The target was a bacterial plasmid stabilization system protein, or possibly one domain of it: MQLELSRYIEGDLDDIADYIAQDNPIRAVTFIQDIRTKFFDIQHHPLIYQLRPDIGEDARMATHGSYAILFRIMGEIIRIERVIYGSRDLSGIFKPSKWCAPEQT

The starting binder was a nanobody: EVQLVESGGGLVQAGGSLRLFCAASGFTLRYYVMAWLRQAPGKRREWVALIITRRYRAYADSVKDRFTISRDNAKNTVSLQMNSLKPEDTAIYFCARNFGRDNLLWGQGTQVTVSS

Predicted structure:
């Protein structure tokens, strides 16, 4: 299967790196490296990760530390959609109405 | 075959500029944290610059505000713009993948020599 990153992934990783780097810049580097390594683990074994229908249709979730890595299987593509802090409200991230809504930044 | 090849080094006067390039083959650069390291004669290899995401970059204090790391995903290259060069910047410069890990991958390096 091919690995694909959504347009949001680089911004999500920027936010995580900024947060960690306030205390420890080297840890921000290694933490981001670990998240990127997790993307390859997901690519190779996508079906071992739980379905999360509460987040959205076909949504699956992996974790790294307190962060959720949200992805879908789309035919021959593993699409990583978001990397976000796990205590946030995850409802509707993959819903079609959310897809068409104005971007919230 | 996975490979990193550095280029763009040379001799330059103090205060001058150079731009280094790193070409990656056998893997997609976009999915990795990339780094520039350097090794001066008789010294340990030290990190110089990191590119973690498109916007997040980190620099060693000794090069901060003088060096800029960039990534070109379309060309599968990383570059290092070095401005206001000093004699203490004289070193072999290496492009690296897997910085901070046991399986660090780096190229043969490119020599940068800064004369006074």
């Amino acid at each position: 299967m091919q690995l694909e990153l959504s347009r949001y992934i680089e911004g999500d990783l920027d936010d995580i790196a900024d947060y960690i780097a306030q205390d420890n810049p080297i840890r921000a580097v290694t933490f981001i490296q670990d998240i990127r390594t997790k993307f390859f683990d997901i690519q190779h074994h996508p079906l071992i990760y739980q379905l999360r229908p509460d987040i959205g249709e076909d949504a699956r979730m992996a974790t790294h530390g307190s962060y959720a890595i949200l992805f879908r299987i789309m035919g021959e593509i593993i699409r990583i959609e978001r990397v976000i802090y796990g205590s946030r409200d995850l409802s509707g991230i993959f819903k079609p109405s959310k897809w068409c809504a104005p971007e919230q930044t | 075959e996975v490979q990193l090849v550095e280029s763009g080094g040379g001799l330059v006067q103090a205060g001058g500029s150079l731009r280094l390039f790193c070409a990656a083959s056998g893997f997609t650069l976009r999915y990795y944290v990339m780094a520039w390291l350097r090794q001066a004669p008789g010294k340990r290899r030290e990190w110089v610059a990191l590119i973690i995401t498109r916007r997040y970059r980190a620099y060693a204090d000794s090069v901060k505000d003088r060096f800029t790391i960039s990534r070109d995903n379309a060309k599968n290259t990383v570059s290092l713009q070095m401005n206001s060069l000093k004699p203490e910047d004289t070193a072999i410069y290496f492009c690296a993948r897997n910085f901070g890990r046991d399986n660090l991958l780096w190229g043969q390096g490119t020599q940068v020599t800064v004369s006074s």

The site lay on the target's helices. It combined an acidic stretch (Glu10, Asp14, Asp15, Asp18), a nonpolar patch (Leu13, Ala17, Pro25, Ile26, Ala28, Val29, Ile32) and the polar residues Thr30, Gln33, Asp34 and Arg36. All structures and outcomes here were computed, and none was measured at the bench. Numbering is sequential along each chain, following no antibody scheme. The starting nanobody, which the model could not place reliably on the target, served as the first working design.

Asp102→Pro, in the binder's CDR3, scored about level with the start. Neither version had a dependable pose from which to read contacts, and the replacement was not kept.

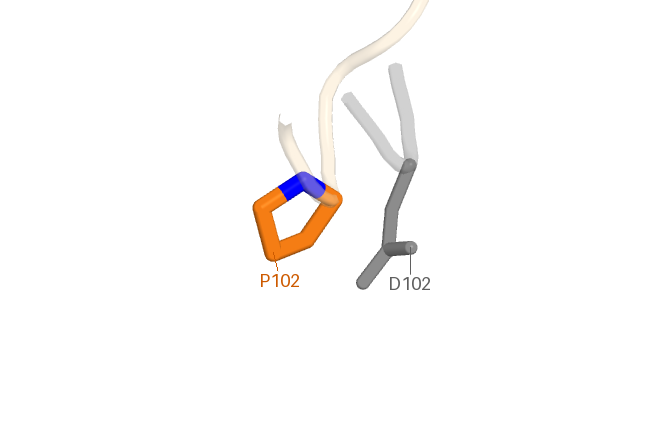
Asp102→Pro, with the old side chain gray and the new one orange; target residues, blue in the close-ups, are too distant to appear here. Dashes in these pictures mark polar contacts in a single prediction; a bond that most other predictions lack is treated as absent in the text.

Tyr31→Asn + Tyr56→Thr + Phe99→Val + Leu104→Thr was predicted to boost binding greatly and became the working design. A defined pose emerged, in which Thr56 of CDR2 lay against target Ala17 and Asp18, hydrogen-bonding to Asp18 and the backbone of Asp14. Asn31 and Val99 only grazed the target, and Thr104 made no lasting contact. A small hydroxyl-bearing side chain plausibly suited the acidic stretch, but the gain could not be assigned to any one replacement.

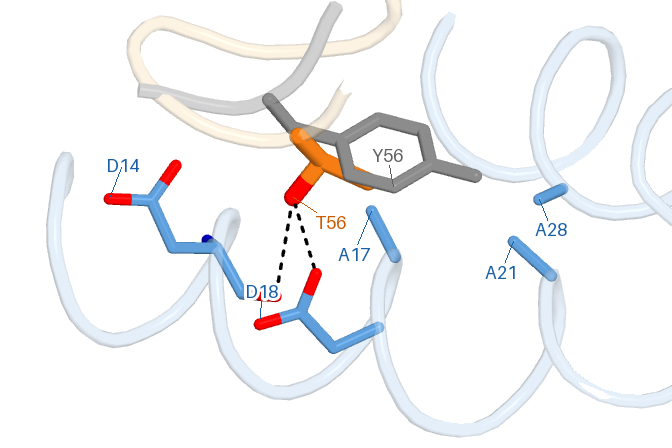
Tyr56→Thr beside target Asp14, Ala17 and Asp18.

With Val33→Trp in CDR1, predicted binding was far weaker. The valine had rested on target Val29 and Gln33, whereas the mutant could not be placed with confidence. The indole was probably too large for the space.

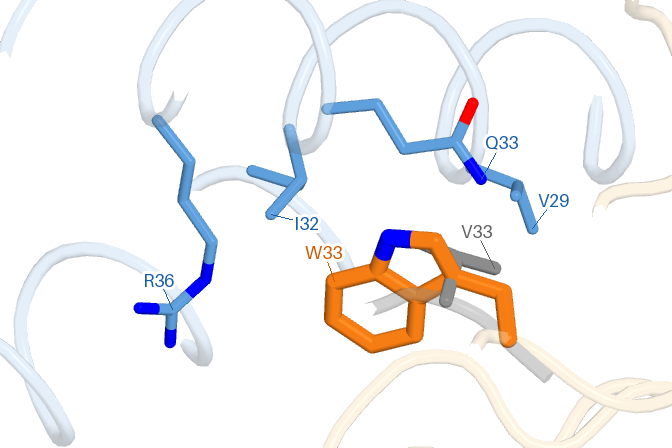
Val33→Trp with target Val29, Ile32, Gln33 and Arg36.

Leu50→Phe + Thr56→Ala + Asn98→Arg + Arg101→Lys scored far below the working design, and its pose was uncertain. Previously, Leu50 had covered target Pro25 and Val29, Asn98 had met target Gln33, and Arg101 had formed a salt bridge with target Asp34. Removing the Thr56 hydroxyl or crowding position 50 could have contributed, though neither was tested separately.

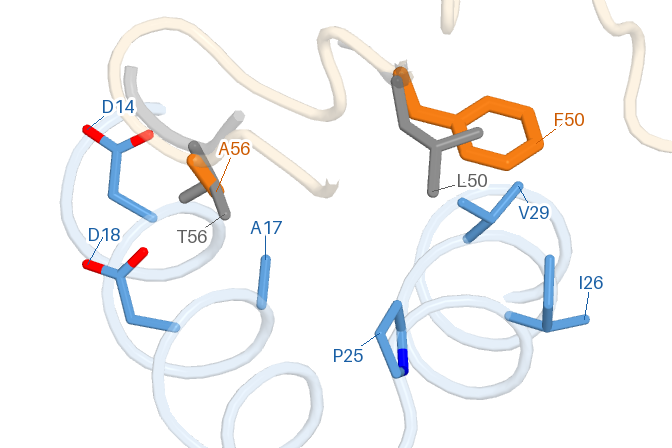
Thr56→Ala and Leu50→Phe with target Asp14, Asp18, Pro25 and Val29.

Tyr32→His, in CDR1, was superior by the score and was carried forward. Both rings merely brushed target Arg36, so the contacts did not explain the gain.

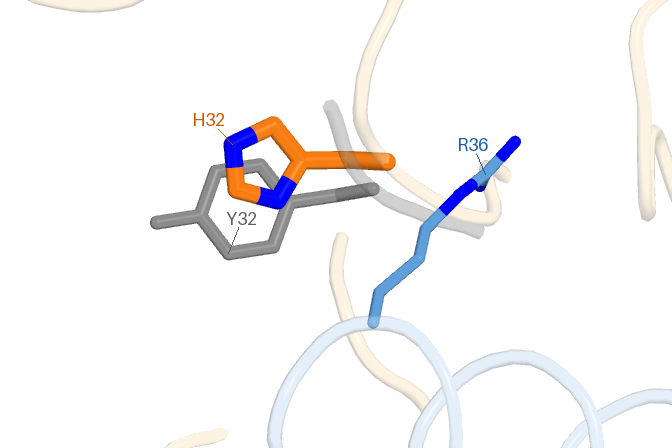
Tyr32→His near target Arg36.

Leu50→Ala was predicted to diminish binding. The leucine had lain across target Pro25 and Val29, while alanine scarcely reached the latter. Other contacts shifted too: binder Val33 traded target Val29 for Ile32, and binder Thr53 lost its hold on that isoleucine. New hydrogen bonds to target Glu10 and Gln33 apparently did not make up for the lost nonpolar cover.

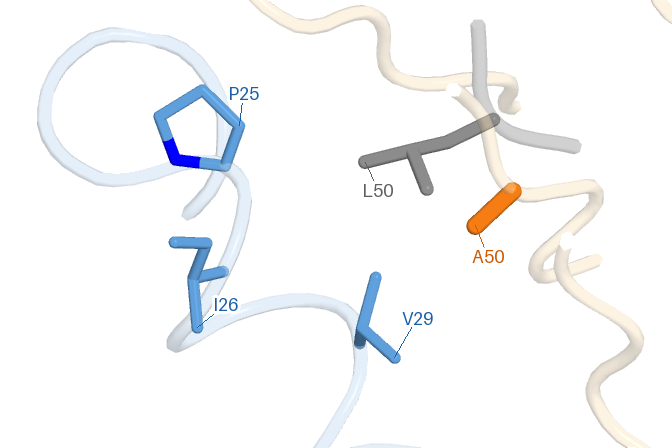
Leu50→Ala facing target Pro25, Ile26 and Val29.

The Arg55→Val mutant was far less likely to bind, by the model. Valine still leaned on target Asp14, but the backbone hydrogen bond to that residue and the salt bridges to target Asp15 and Asp18 were gone. Binder Thr56 also lost its bond to the Asp14 backbone. The long, positive side chain seemed to anchor this part of CDR2 on the acidic stretch.

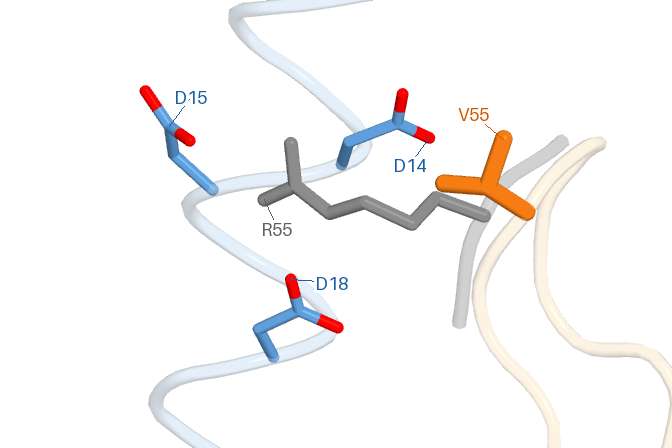
Arg55→Val with target Asp14, Asp15 and Asp18.

Ile52→Val proved far inferior by the score. The isoleucine had nestled among target Ala17, Ala28, Val29 and Ile32, and shortening it by a single carbon left no reliable pose. This suggested that the nonpolar patch had to be filled closely.

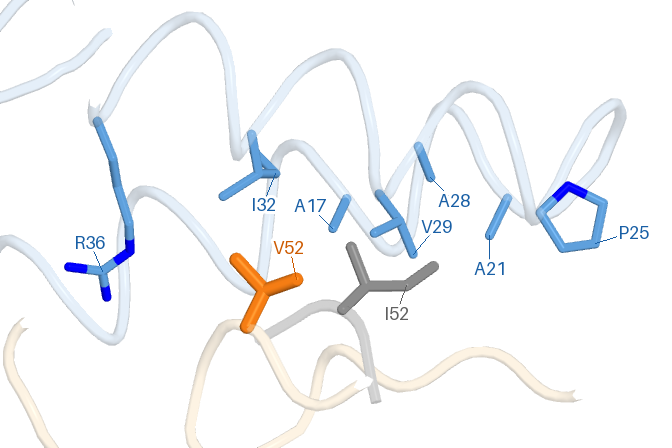
Ile52→Val among target Ala17, Ala28, Val29 and Ile32.

For Arg30→Val + Val33→Lys + Ile52→Leu + Thr53→Ile, predicted binding was much weaker, and the model settled on no placement. Arg30 had paired with target Glu10, and Thr53 had hydrogen-bonded to target Asp14 while touching Leu13, Ala17 and Ile32. The mutant removed those polar groups, brought a charge to the nonpolar patch and altered the branching at position 52. Any of these might have been costly.

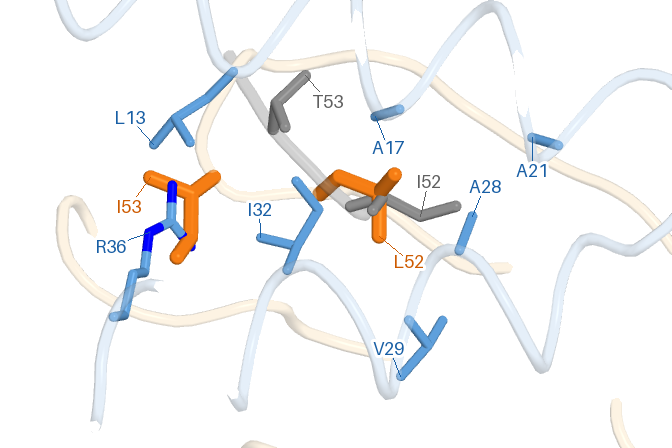
Ile52→Leu and Thr53→Ile laid onto the earlier design's pose, with target Leu13, Ala17, Val29 and Ile32.

Arg54→Ile + Arg101→Tyr scored below the working design. Ile54 sat against target Glu10, which the arginine had only skimmed. Tyr101 kept a hydrogen bond to the backbone of target Thr30 and reached Gln33, but offered Asp34 a hydrogen bond in place of a salt bridge. Binder Arg55 also lost its salt bridges, so poorer charge pairing was a likely cause.

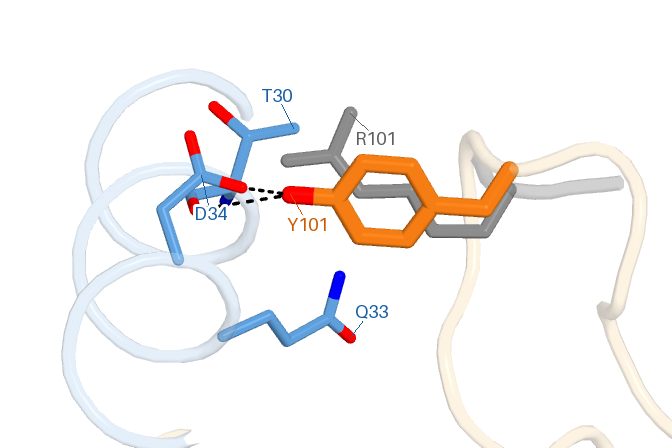
Arg101→Tyr beside target Thr30, Gln33 and Asp34.

Arg30→Gly + Val99→Asn was predicted to diminish binding sharply. Glycine gave up the salt bridge to target Glu10, and position 99 remained a marginal contact. Perhaps more importantly, binder Ile52 parted from target Ala17 and Ile32, and binder Val33 from target Gln33. Changes at the rim appeared to have unsettled the centre.

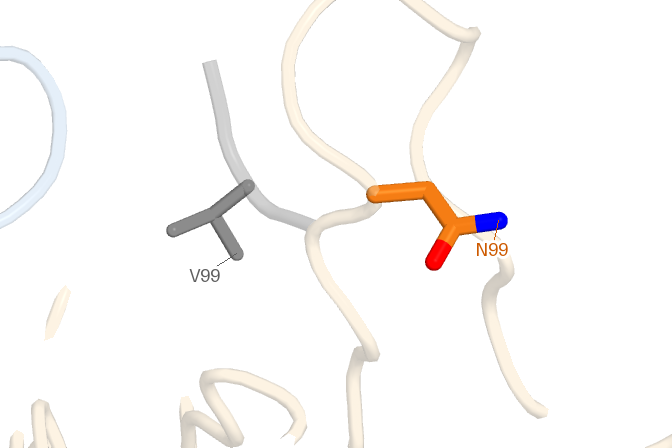
Val99→Asn with the old binder laid onto the new pose and no target residue near enough to draw.

Val33→Leu + Arg55→Tyr + Thr56→His + Val99→Leu left the nanobody much less likely to bind, by the model, and without a trustworthy pose. Tyrosine could not reproduce the salt bridges to target Asp15 and Asp18, and the other replacements all added bulk. The result agreed with the earlier sensitivity of binder positions 33 and 55 without singling out either.

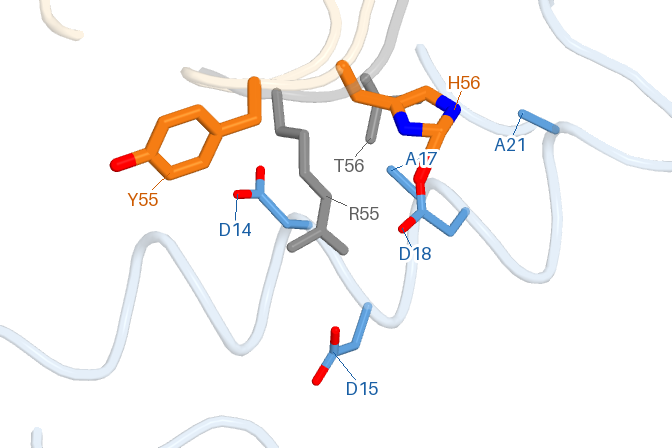
Thr56→His and Arg55→Tyr with target Asp14, Asp15, Ala17 and Asp18.

His32→Asp + Val33→Thr + Thr56→Tyr + Asn98→His was far inferior by the score, and its placement was again unresolved. It restored the bulky starting tyrosine where threonine had bonded to target Asp14 and Asp18, and set a hydroxyl where valine had met target Val29. Both were plausible liabilities, although the other replacements may have shared the blame.

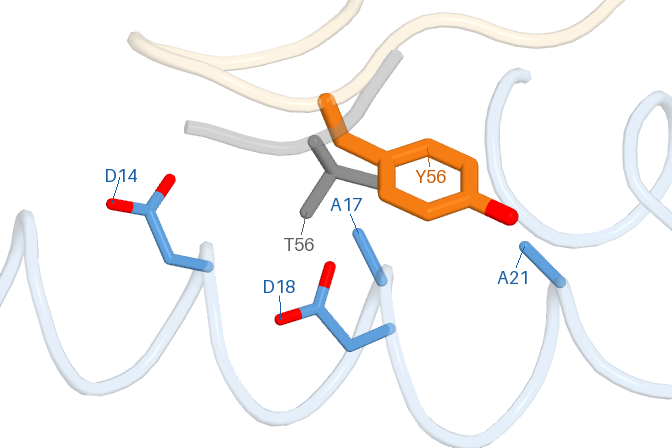
Thr56→Tyr near target Asp14, Ala17, Asp18 and Ala21.

With Leu29→Val + Gly100→Phe, predicted binding was stronger, and the mutant became the working design. Where glycine had made no steady contact, Phe100 spread over target Ile26, Val29 and Thr30. Binder Val33 also gained target Ile32. Binder Arg30 lost its salt bridge to target Glu10, and Arg101 its bond to the backbone of target Thr30. Since binder position 29 stayed off the interface, the ring was the likelier source of the gain, though it was not tested alone.

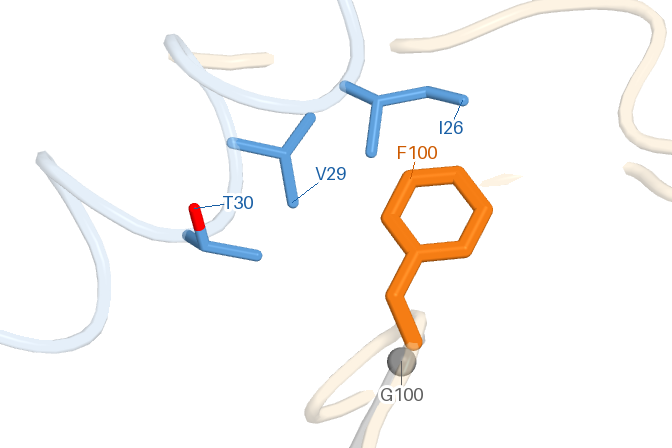
Gly100→Phe with target Ile26, Val29 and Thr30.

Thr53→Trp scored far below this new working design. Tryptophan still touched target Leu13, Asp14 and Ile32 and extended to Arg36, but lost Ala17 and the hydrogen bond to Asp14. Binder Arg54 also lost a salt bridge to that aspartate, and binder Val33 its contact with target Ile32. The bulky ring seemingly disturbed its neighbours.

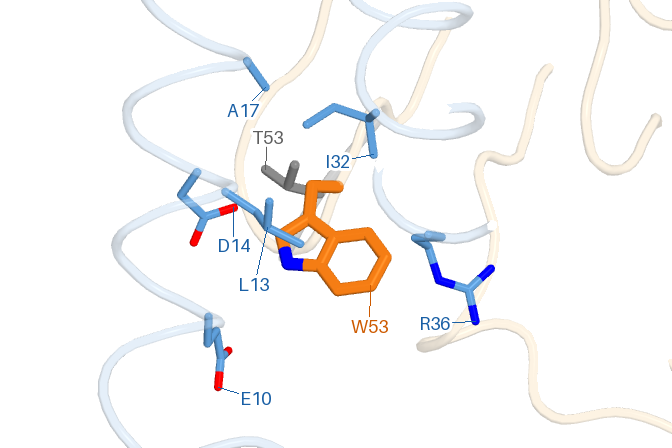
Thr53→Trp among target Leu13, Asp14, Ala17, Ile32 and Arg36.

Arg54→Lys left predicted binding essentially unchanged and was not adopted. The backbone hydrogen bond to target Asp14 survived, while the salt bridge moved from Asp14 to target Glu10. Either basic side chain could apparently find an acidic partner here.

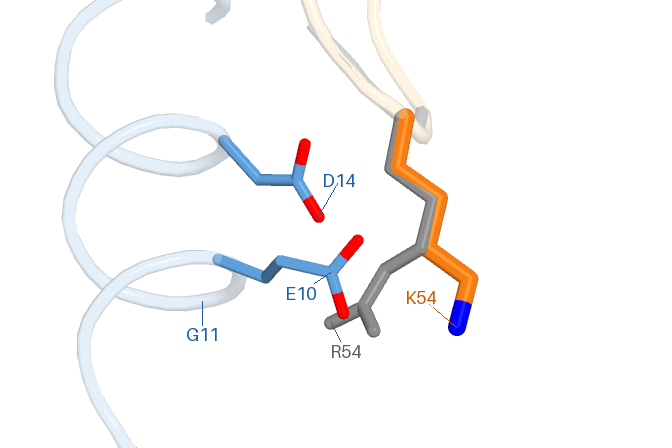
Arg54→Lys beside target Glu10, Gly11 and Asp14.

The best design overall carried Leu29→Val + Tyr31→Asn + Tyr32→His + Tyr56→Thr + Phe99→Val + Gly100→Phe + Leu104→Thr. It scored far above the start and had a confidently modelled interface. Its sequence was: EVQLVESGGGLVQAGGSLRLFCAASGFTVRNHVMAWLRQAPGKRREWVALIITRRTRAYADSVKDRFTISRDNAKNTVSLQMNSLKPEDTAIYFCARNVFRDNTLWGQGTQVTVSS

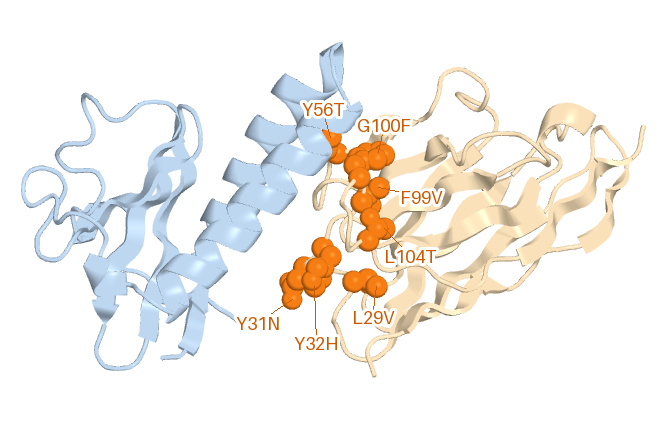
The whole final complex, with the target pale blue, the binder pale orange and the side chains that differ from the start as orange spheres.

The predictions favored a binder that fitted the nonpolar patch closely and met the acidic residues with basic and hydroxyl groups. On the patch, they favored medium-sized aliphatic side chains at binder Val33, Leu50 and Ile52, joined by the rings of Phe100 and framework Trp47, the latter over target Pro25 and Ile26. Along target Asp14, Asp15 and Asp18, they favored small hydrogen-bonding side chains at binder Thr53 and Thr56, arginine at 55 and either arginine or lysine at 54. Binder Arg101 completed the charge pairing at target Asp34. They disfavored trimming binder positions 50 or 52, putting tryptophan at 33 or 53, and exchanging Arg55 for an uncharged residue.